# Designing a helical minibinder against a TerB family tellurite resistance protein

The target is a TerB family tellurite resistance protein from Bacteroidota; the sequence used may be a single domain of it.

Target sequence: MILTPPSVIDVNPYTADEALAVARLIWTLINADHQLSVNESQYFQQSLGYLGVSAVAFDAYLNEEEEKAYEKVRRMASSKRSHCATLLRLAYQSDQLVNRIALKTLNDMLTKAELFRSDTLHPKRHDEGLII

Starting binder, a minibinder of 81 residues: MKEEERRNLITFLFLRAMQRARKNGQDDVLEIIREIFRDFFDGGDVDSIKKLLNYLMKHFSSPEYEEIRALLKKILELLSQ

Everything below, structures and outcomes alike, is computed by a structure prediction model, and no experiment has tested any of it.

## Trial 1: L9→Y

The replacement L9→Y, on helix 1 of the binder, makes the modelled interaction stronger. In the starting design, L9 sits against the target's L36. Y9 instead rests against target V38 and S41. Nearby, binder R16 gains contact with target N31 and a side-chain hydrogen bond to the backbone of H34, while binder L71 now touches L36. A likely reason is that tyrosine offers both an aromatic ring and a polar hydroxyl to a patch that mixes a valine with a serine. Y9 is carried forward.

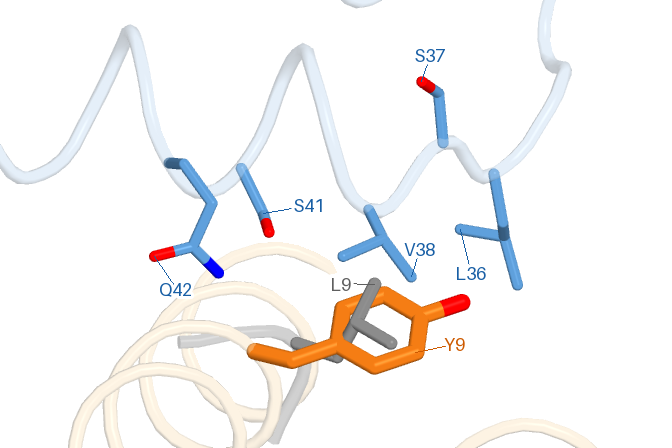
Binder L9 (gray) replaced by Y9 (orange), with target residues L36, S37, V38, S41 and Q42 in blue. These views use one predicted model apiece and draw its polar contacts as dashes; the text goes by what most predictions agree on, which may be fewer bonds.

## Trial 2: L15→I

Next comes L15→I, further along helix 1, and the modelled interaction gets much weaker. L15 lies against target W27, F58 and D59; I15 keeps W27 and F58 but loses D59. Binder F12 also loses target F44, and R16 exchanges N31 for L36. Isoleucine is as greasy as leucine but differently branched, so shape may matter here. Even so, these modest contact changes do not fully explain so large a drop. L15 stays.

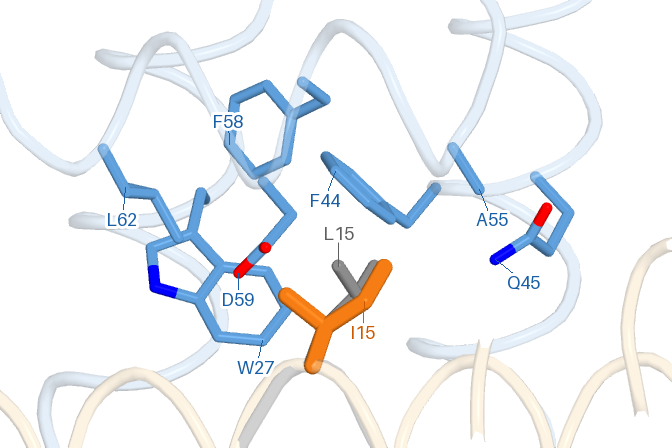
Binder L15 replaced by I15, with target residues W27, F44, Q45, A55, F58, D59 and L62.

## Trial 3: R22→E

R22→E reverses the charge of a side chain near the end of helix 1. The predicted interaction becomes much weaker, and the model no longer places the binder with confidence, so E22 has no contacts worth reading. In the best design so far, R22 forms a salt bridge with target D59, hydrogen bonds to that residue's backbone and to N63, and lies against L62 and N63. The probable cause is charge: glutamate would put a negative group beside a negative aspartate. R22 is kept.

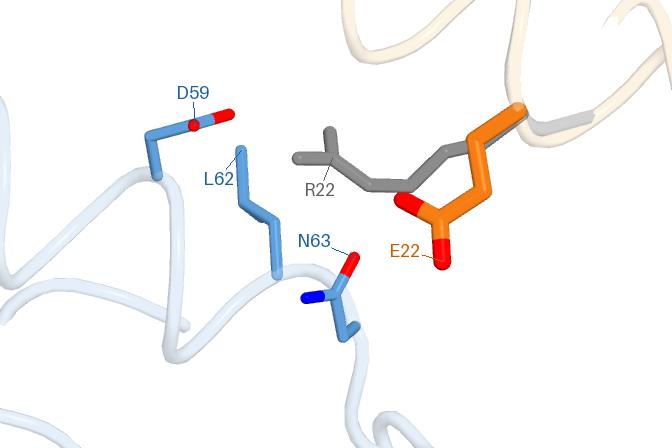
Binder R22 replaced by E22, laid onto the earlier design's pose, with target residues D59, L62 and N63.

## Trial 4: K74→I

K74→I, on helix 4 of the binder, gives a stronger modelled interaction. K74 has no lasting contact with the target, whereas I74 makes a marginal one with target L36. Elsewhere, binder F12 loses its contact with F44. Swapping a charged side chain for an apolar one near a leucine is reasonable chemistry, but so slight a contact is thin evidence for the cause. I74 joins Y9 in the best design so far.

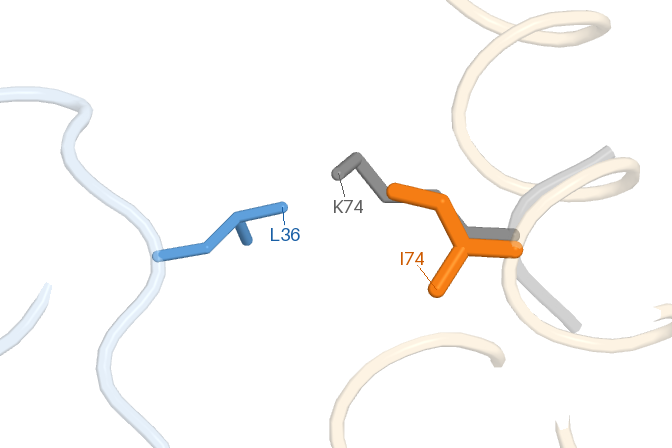
Binder K74 replaced by I74, with target residue L36.

## Trial 5: N8→H

The candidate carrying N8→H, on helix 1, is predicted to interact much more weakly. Yet H8 reproduces what N8 does: a hydrogen bond to target Q42 and contact with both Q42 and Q45. Binder R22 even gains contact with N63, and the only listed loss is between binder M1 and target V38. Histidine is bulkier than asparagine, which might strain a close fit, but the contacts themselves do not explain the result. N8 remains.

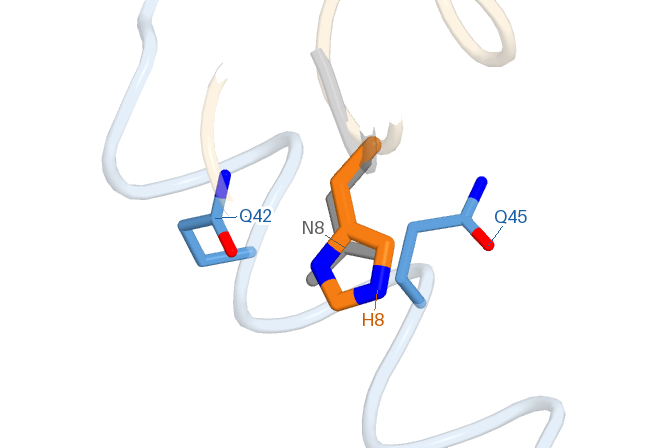
Binder N8 replaced by H8, with target residues Q42 and Q45.

## Trial 6: Y9→L

Y9→L restores the starting residue at position 9, now with I74 present. The modelled interaction weakens greatly. Y9's contacts with target V38 and S41 give way to a single one with L36. Binder R16 loses both N31 and its bond to the backbone of H34, and M1 loses V38; in partial exchange, binder Q19 bonds to and touches W27, and F12 regains F44. Leucine has no polar group to offer S41, which may be part of the cost. Y9 stays in place.

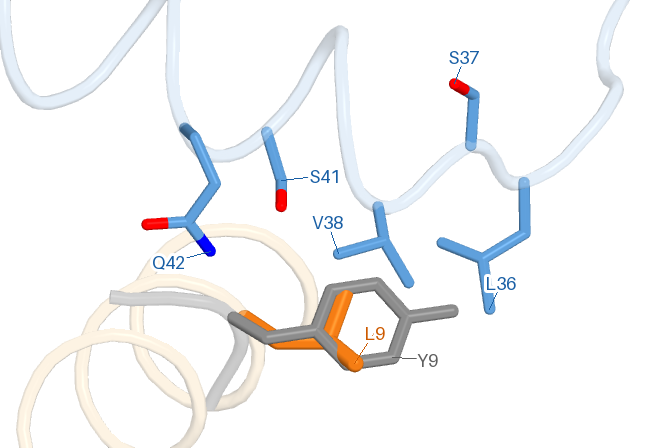
Binder Y9 replaced by L9, with target residues L36, S37, V38, S41 and Q42.

## Trial 7: R22→Y

With R22→Y, a large neutral aromatic takes the arginine's place. The predicted interaction is much weaker, and the complex again lacks a dependable pose. What is given up is the salt bridge to target D59, the hydrogen bonds to the D59 backbone and to N63, and the contact with L62. Tyrosine is sizeable and can hydrogen bond, but it carries no positive charge to answer the aspartate, which is the likeliest problem. R22 is retained.

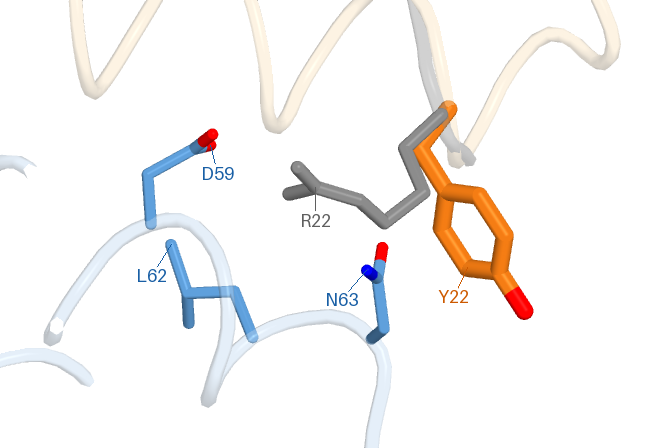
Binder R22 replaced by Y22, laid onto the earlier design's pose, with target residues D59, L62 and N63.

## Trial 8: F12→I

F12→I, in the middle of helix 1, leaves the modelled interaction much weaker. F12 touches target W27, I30 and S41. I12 holds on to W27 and S41, loses I30, and gains L36 and F44. Around it, Y9 picks up a side-chain hydrogen bond to the backbone of L36 and Q19 one to W27, while M1 loses V38, L13 loses L36 and R16 loses N31. With gains and losses this mixed, the contacts do not settle why the candidate fares so badly. F12 is kept for now.

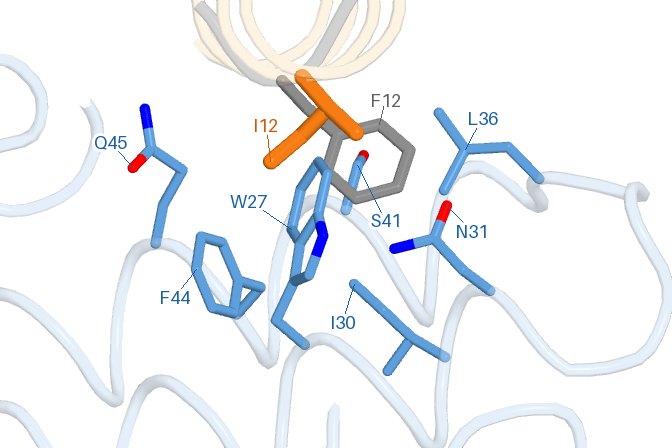
Binder F12 replaced by I12, with target residues W27, I30, N31, L36, S41, F44 and Q45.

## Trial 9: Q19→I

Q19→I puts an apolar side chain on helix 1 where a polar one had been. The result is a much weaker predicted interaction and no trustworthy placement of the binder. Q19 touches target L62 in the best design so far, and in the starting design it also bonds to W27. Isoleucine's side chain cannot form such a hydrogen bond, so lost polarity is a plausible cause. Q19 stays.

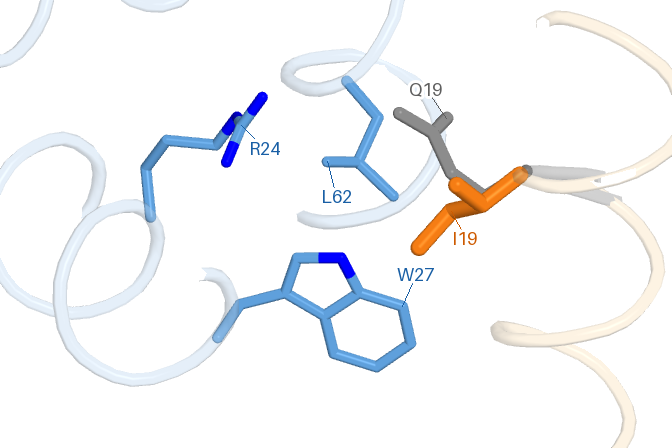
Binder Q19 replaced by I19, laid onto the earlier design's pose, with target residues R24, W27 and L62.

## Trial 10: L71→G

L71→G strips the side chain from a helix 4 position, and the modelled interaction becomes much weaker. L71 touches target L36; G71 has no steady contact at all. Binder R16 also loses N31, though R22 gains N63. Glycine removes the greasy surface and tends to loosen helices too, so either effect could contribute. L71 remains.

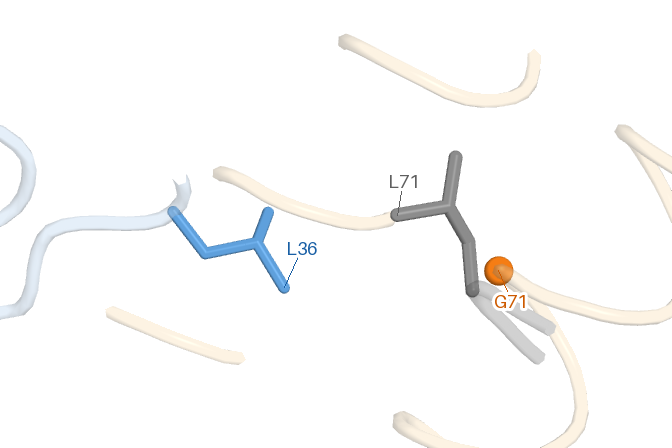
Binder L71 replaced by G71, with target residue L36.

## Trial 11: N8→L

At position 8, N8→L exchanges a polar side chain for a greasy one, and the predicted interaction is much weaker. N8's hydrogen bond to target Q42 disappears; L8 touches Q45 and bonds to it only through its own backbone. Binder E5 loses its backbone bond to and contact with Q42, and M1 loses V38, while F12 gains F44. Leucine is a poor partner for two glutamines, which probably hurts. Histidine kept the Q42 bond and still did badly, however, so that bond alone is not enough. N8 is retained.

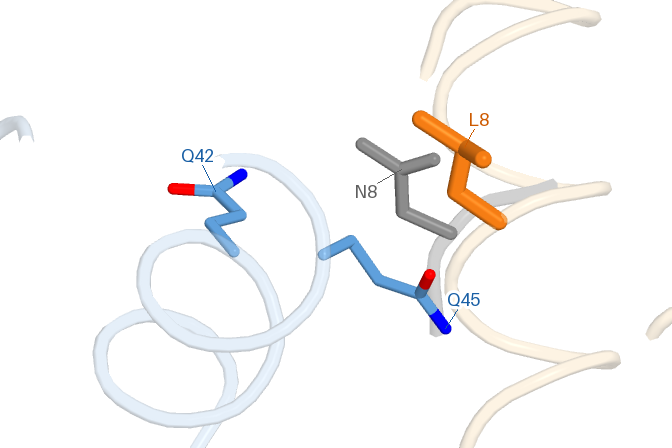
Binder N8 replaced by L8, with target residues Q42 and Q45.

## Trial 12: Y9→I

The replacement Y9→I makes the modelled interaction much weaker. I9 keeps target V38 and gains L36 but loses S41. The surroundings change as they did with leucine: R16 loses N31 and the backbone of H34, M1 loses V38, F12 gains F44, and Q19 gains W27. Two apolar side chains have now failed to stand in for tyrosine, which suggests its ring, its hydroxyl or both are useful. Y9 stays.

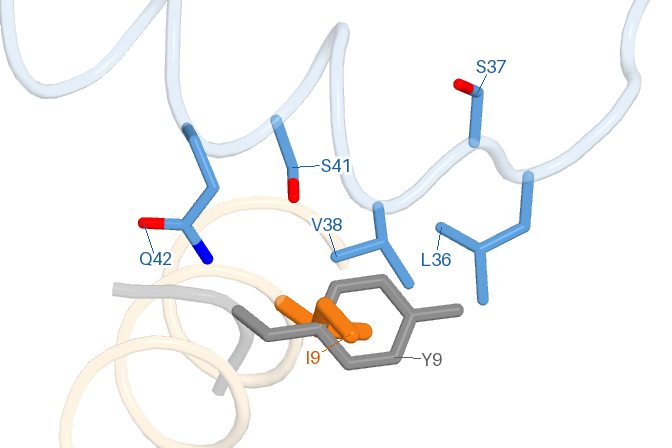
Binder Y9 replaced by I9, with target residues L36, S37, V38, S41 and Q42.

## Trial 13: R22→A

R22→A trims the arginine to a small, neutral stub. The modelled interaction is much weaker, with no confident placement. Alanine can supply neither the salt bridge to target D59 nor the side-chain hydrogen bonds to the D59 backbone and N63. Acidic, aromatic and small replacements have all failed here, which fits a need for positive charge. R22 is kept.

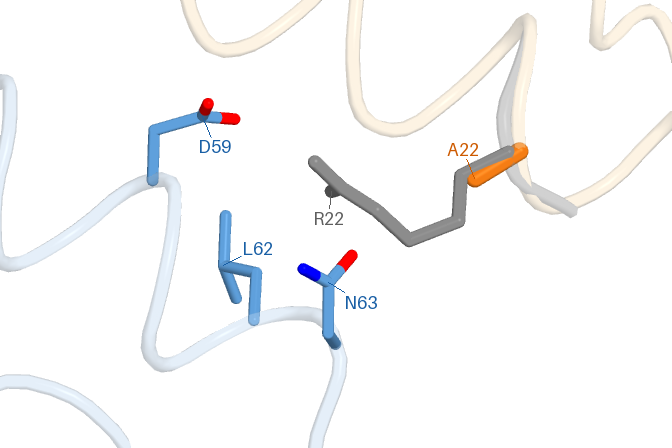
Binder R22 replaced by A22, laid onto the earlier design's pose, with target residues D59, L62 and N63.

## Trial 14: Q19→D

With Q19→D, the modelled interaction gets stronger. Q19 touches only target L62; D19 keeps that contact, adds W27 and forms a hydrogen bond to it. Binder L15 gains A55, and R16 trades N31 for H34. A shorter polar side chain that can still hydrogen bond seems to suit the space beside the tryptophan, in line with the failure of isoleucine. D19 is carried forward with Y9 and I74.

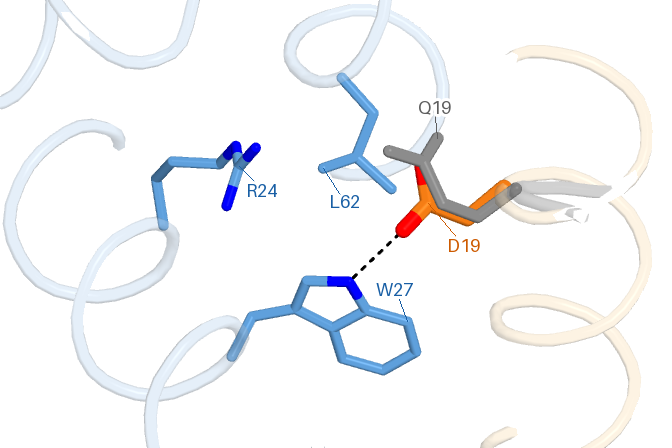
Binder Q19 replaced by D19, with target residues R24, W27 and L62.

## Trial 15: F12→T

F12→T swaps a large aromatic for a small polar side chain, and the predicted interaction is stronger. F12 touches target W27, I30, S41 and F44. T12 gives up I30 and F44, keeps W27 and S41, and adds L36 and a hydrogen bond to Q45. Y9 gains S37 and a side-chain bond to the backbone of L36, though R16 loses its bond to the backbone of Q35 and L71 loses L36. The hydroxyl's link to Q45 is a plausible advantage, and one that isoleucine could not offer. T12 is carried forward.

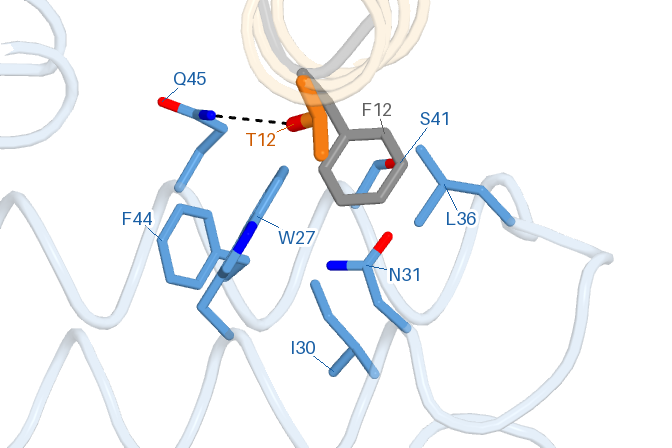
Binder F12 replaced by T12, with target residues W27, I30, N31, L36, S41, F44 and Q45.

## Trial 16: R16→Q

R16→Q removes a positive charge from helix 1 and leaves the modelled interaction essentially unchanged. Q16 keeps contact with target W27 and L36 and the hydrogen bond to N31, losing only the bond to the backbone of H34. Binder Y9 loses S37, while F41 gains A55. Glutamine is polar and fairly long, so it can apparently do most of arginine's work without the charge. With no gain to justify a change, R16 stays.

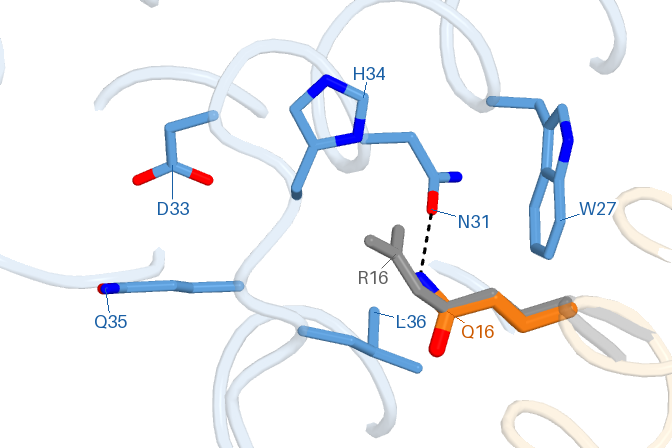
Binder R16 replaced by Q16, with target residues W27, N31, D33, H34, Q35 and L36.

## The final design

The overall best is the candidate from trial 15, which combines L9→Y, K74→I, Q19→D and F12→T. Its modelled interaction is far stronger than that of the starting design.

Final binder sequence: MKEEERRNYITTLFLRAMDRARKNGQDDVLEIIREIFRDFFDGGDVDSIKKLLNYLMKHFSSPEYEEIRALLKIILELLSQ

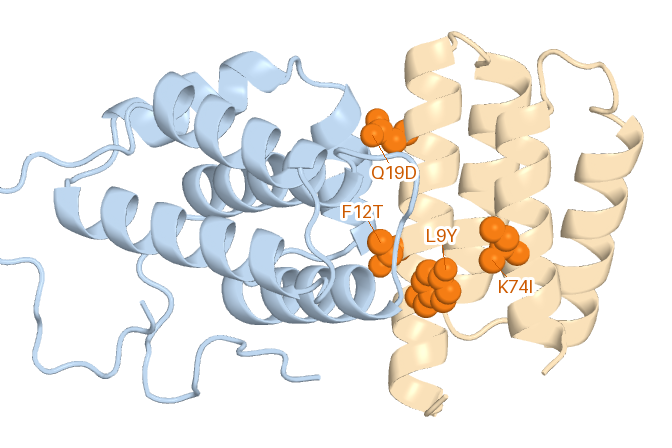
The whole final complex, with the target in pale blue, the binder in pale orange and the side chains that differ from the start as orange spheres.

## What this target wants from a binder

The predictions favor a binder whose first helix carries most of the interface. Its surest anchor is arginine at position 22, facing target D59, L62 and N63: glutamate, tyrosine and alanine all fail there. Binder R34 also forms a salt bridge with D59 but was never varied.

Position 9 favors tyrosine over leucine or isoleucine, beside target L36, S37, V38 and S41. Position 8 favors asparagine against Q42 and Q45, though the failure of histidine is unexplained. Position 15 favors leucine over isoleucine among W27, A55, F58 and D59.

Near W27, small polar side chains do well. Aspartate at 19 is predicted to beat glutamine, and isoleucine fails. Threonine at 12 is predicted to beat phenylalanine, while isoleucine does poorly, although those two replacements were tried in different backgrounds. Position 16 accepts arginine or glutamine equally.

On helix 4, the predictions favor keeping a side chain at 71 and isoleucine over lysine at 74, but the final model shows neither residue in clear contact, so their roles remain uncertain. Binder F37 and F41 cover target A55 and V56 and are untested.

The main things to avoid are losing the positive charge opposite D59 and assuming that more grease helps: at positions 8, 9, 12 and 19, every purely aliphatic replacement weakens the modelled interaction.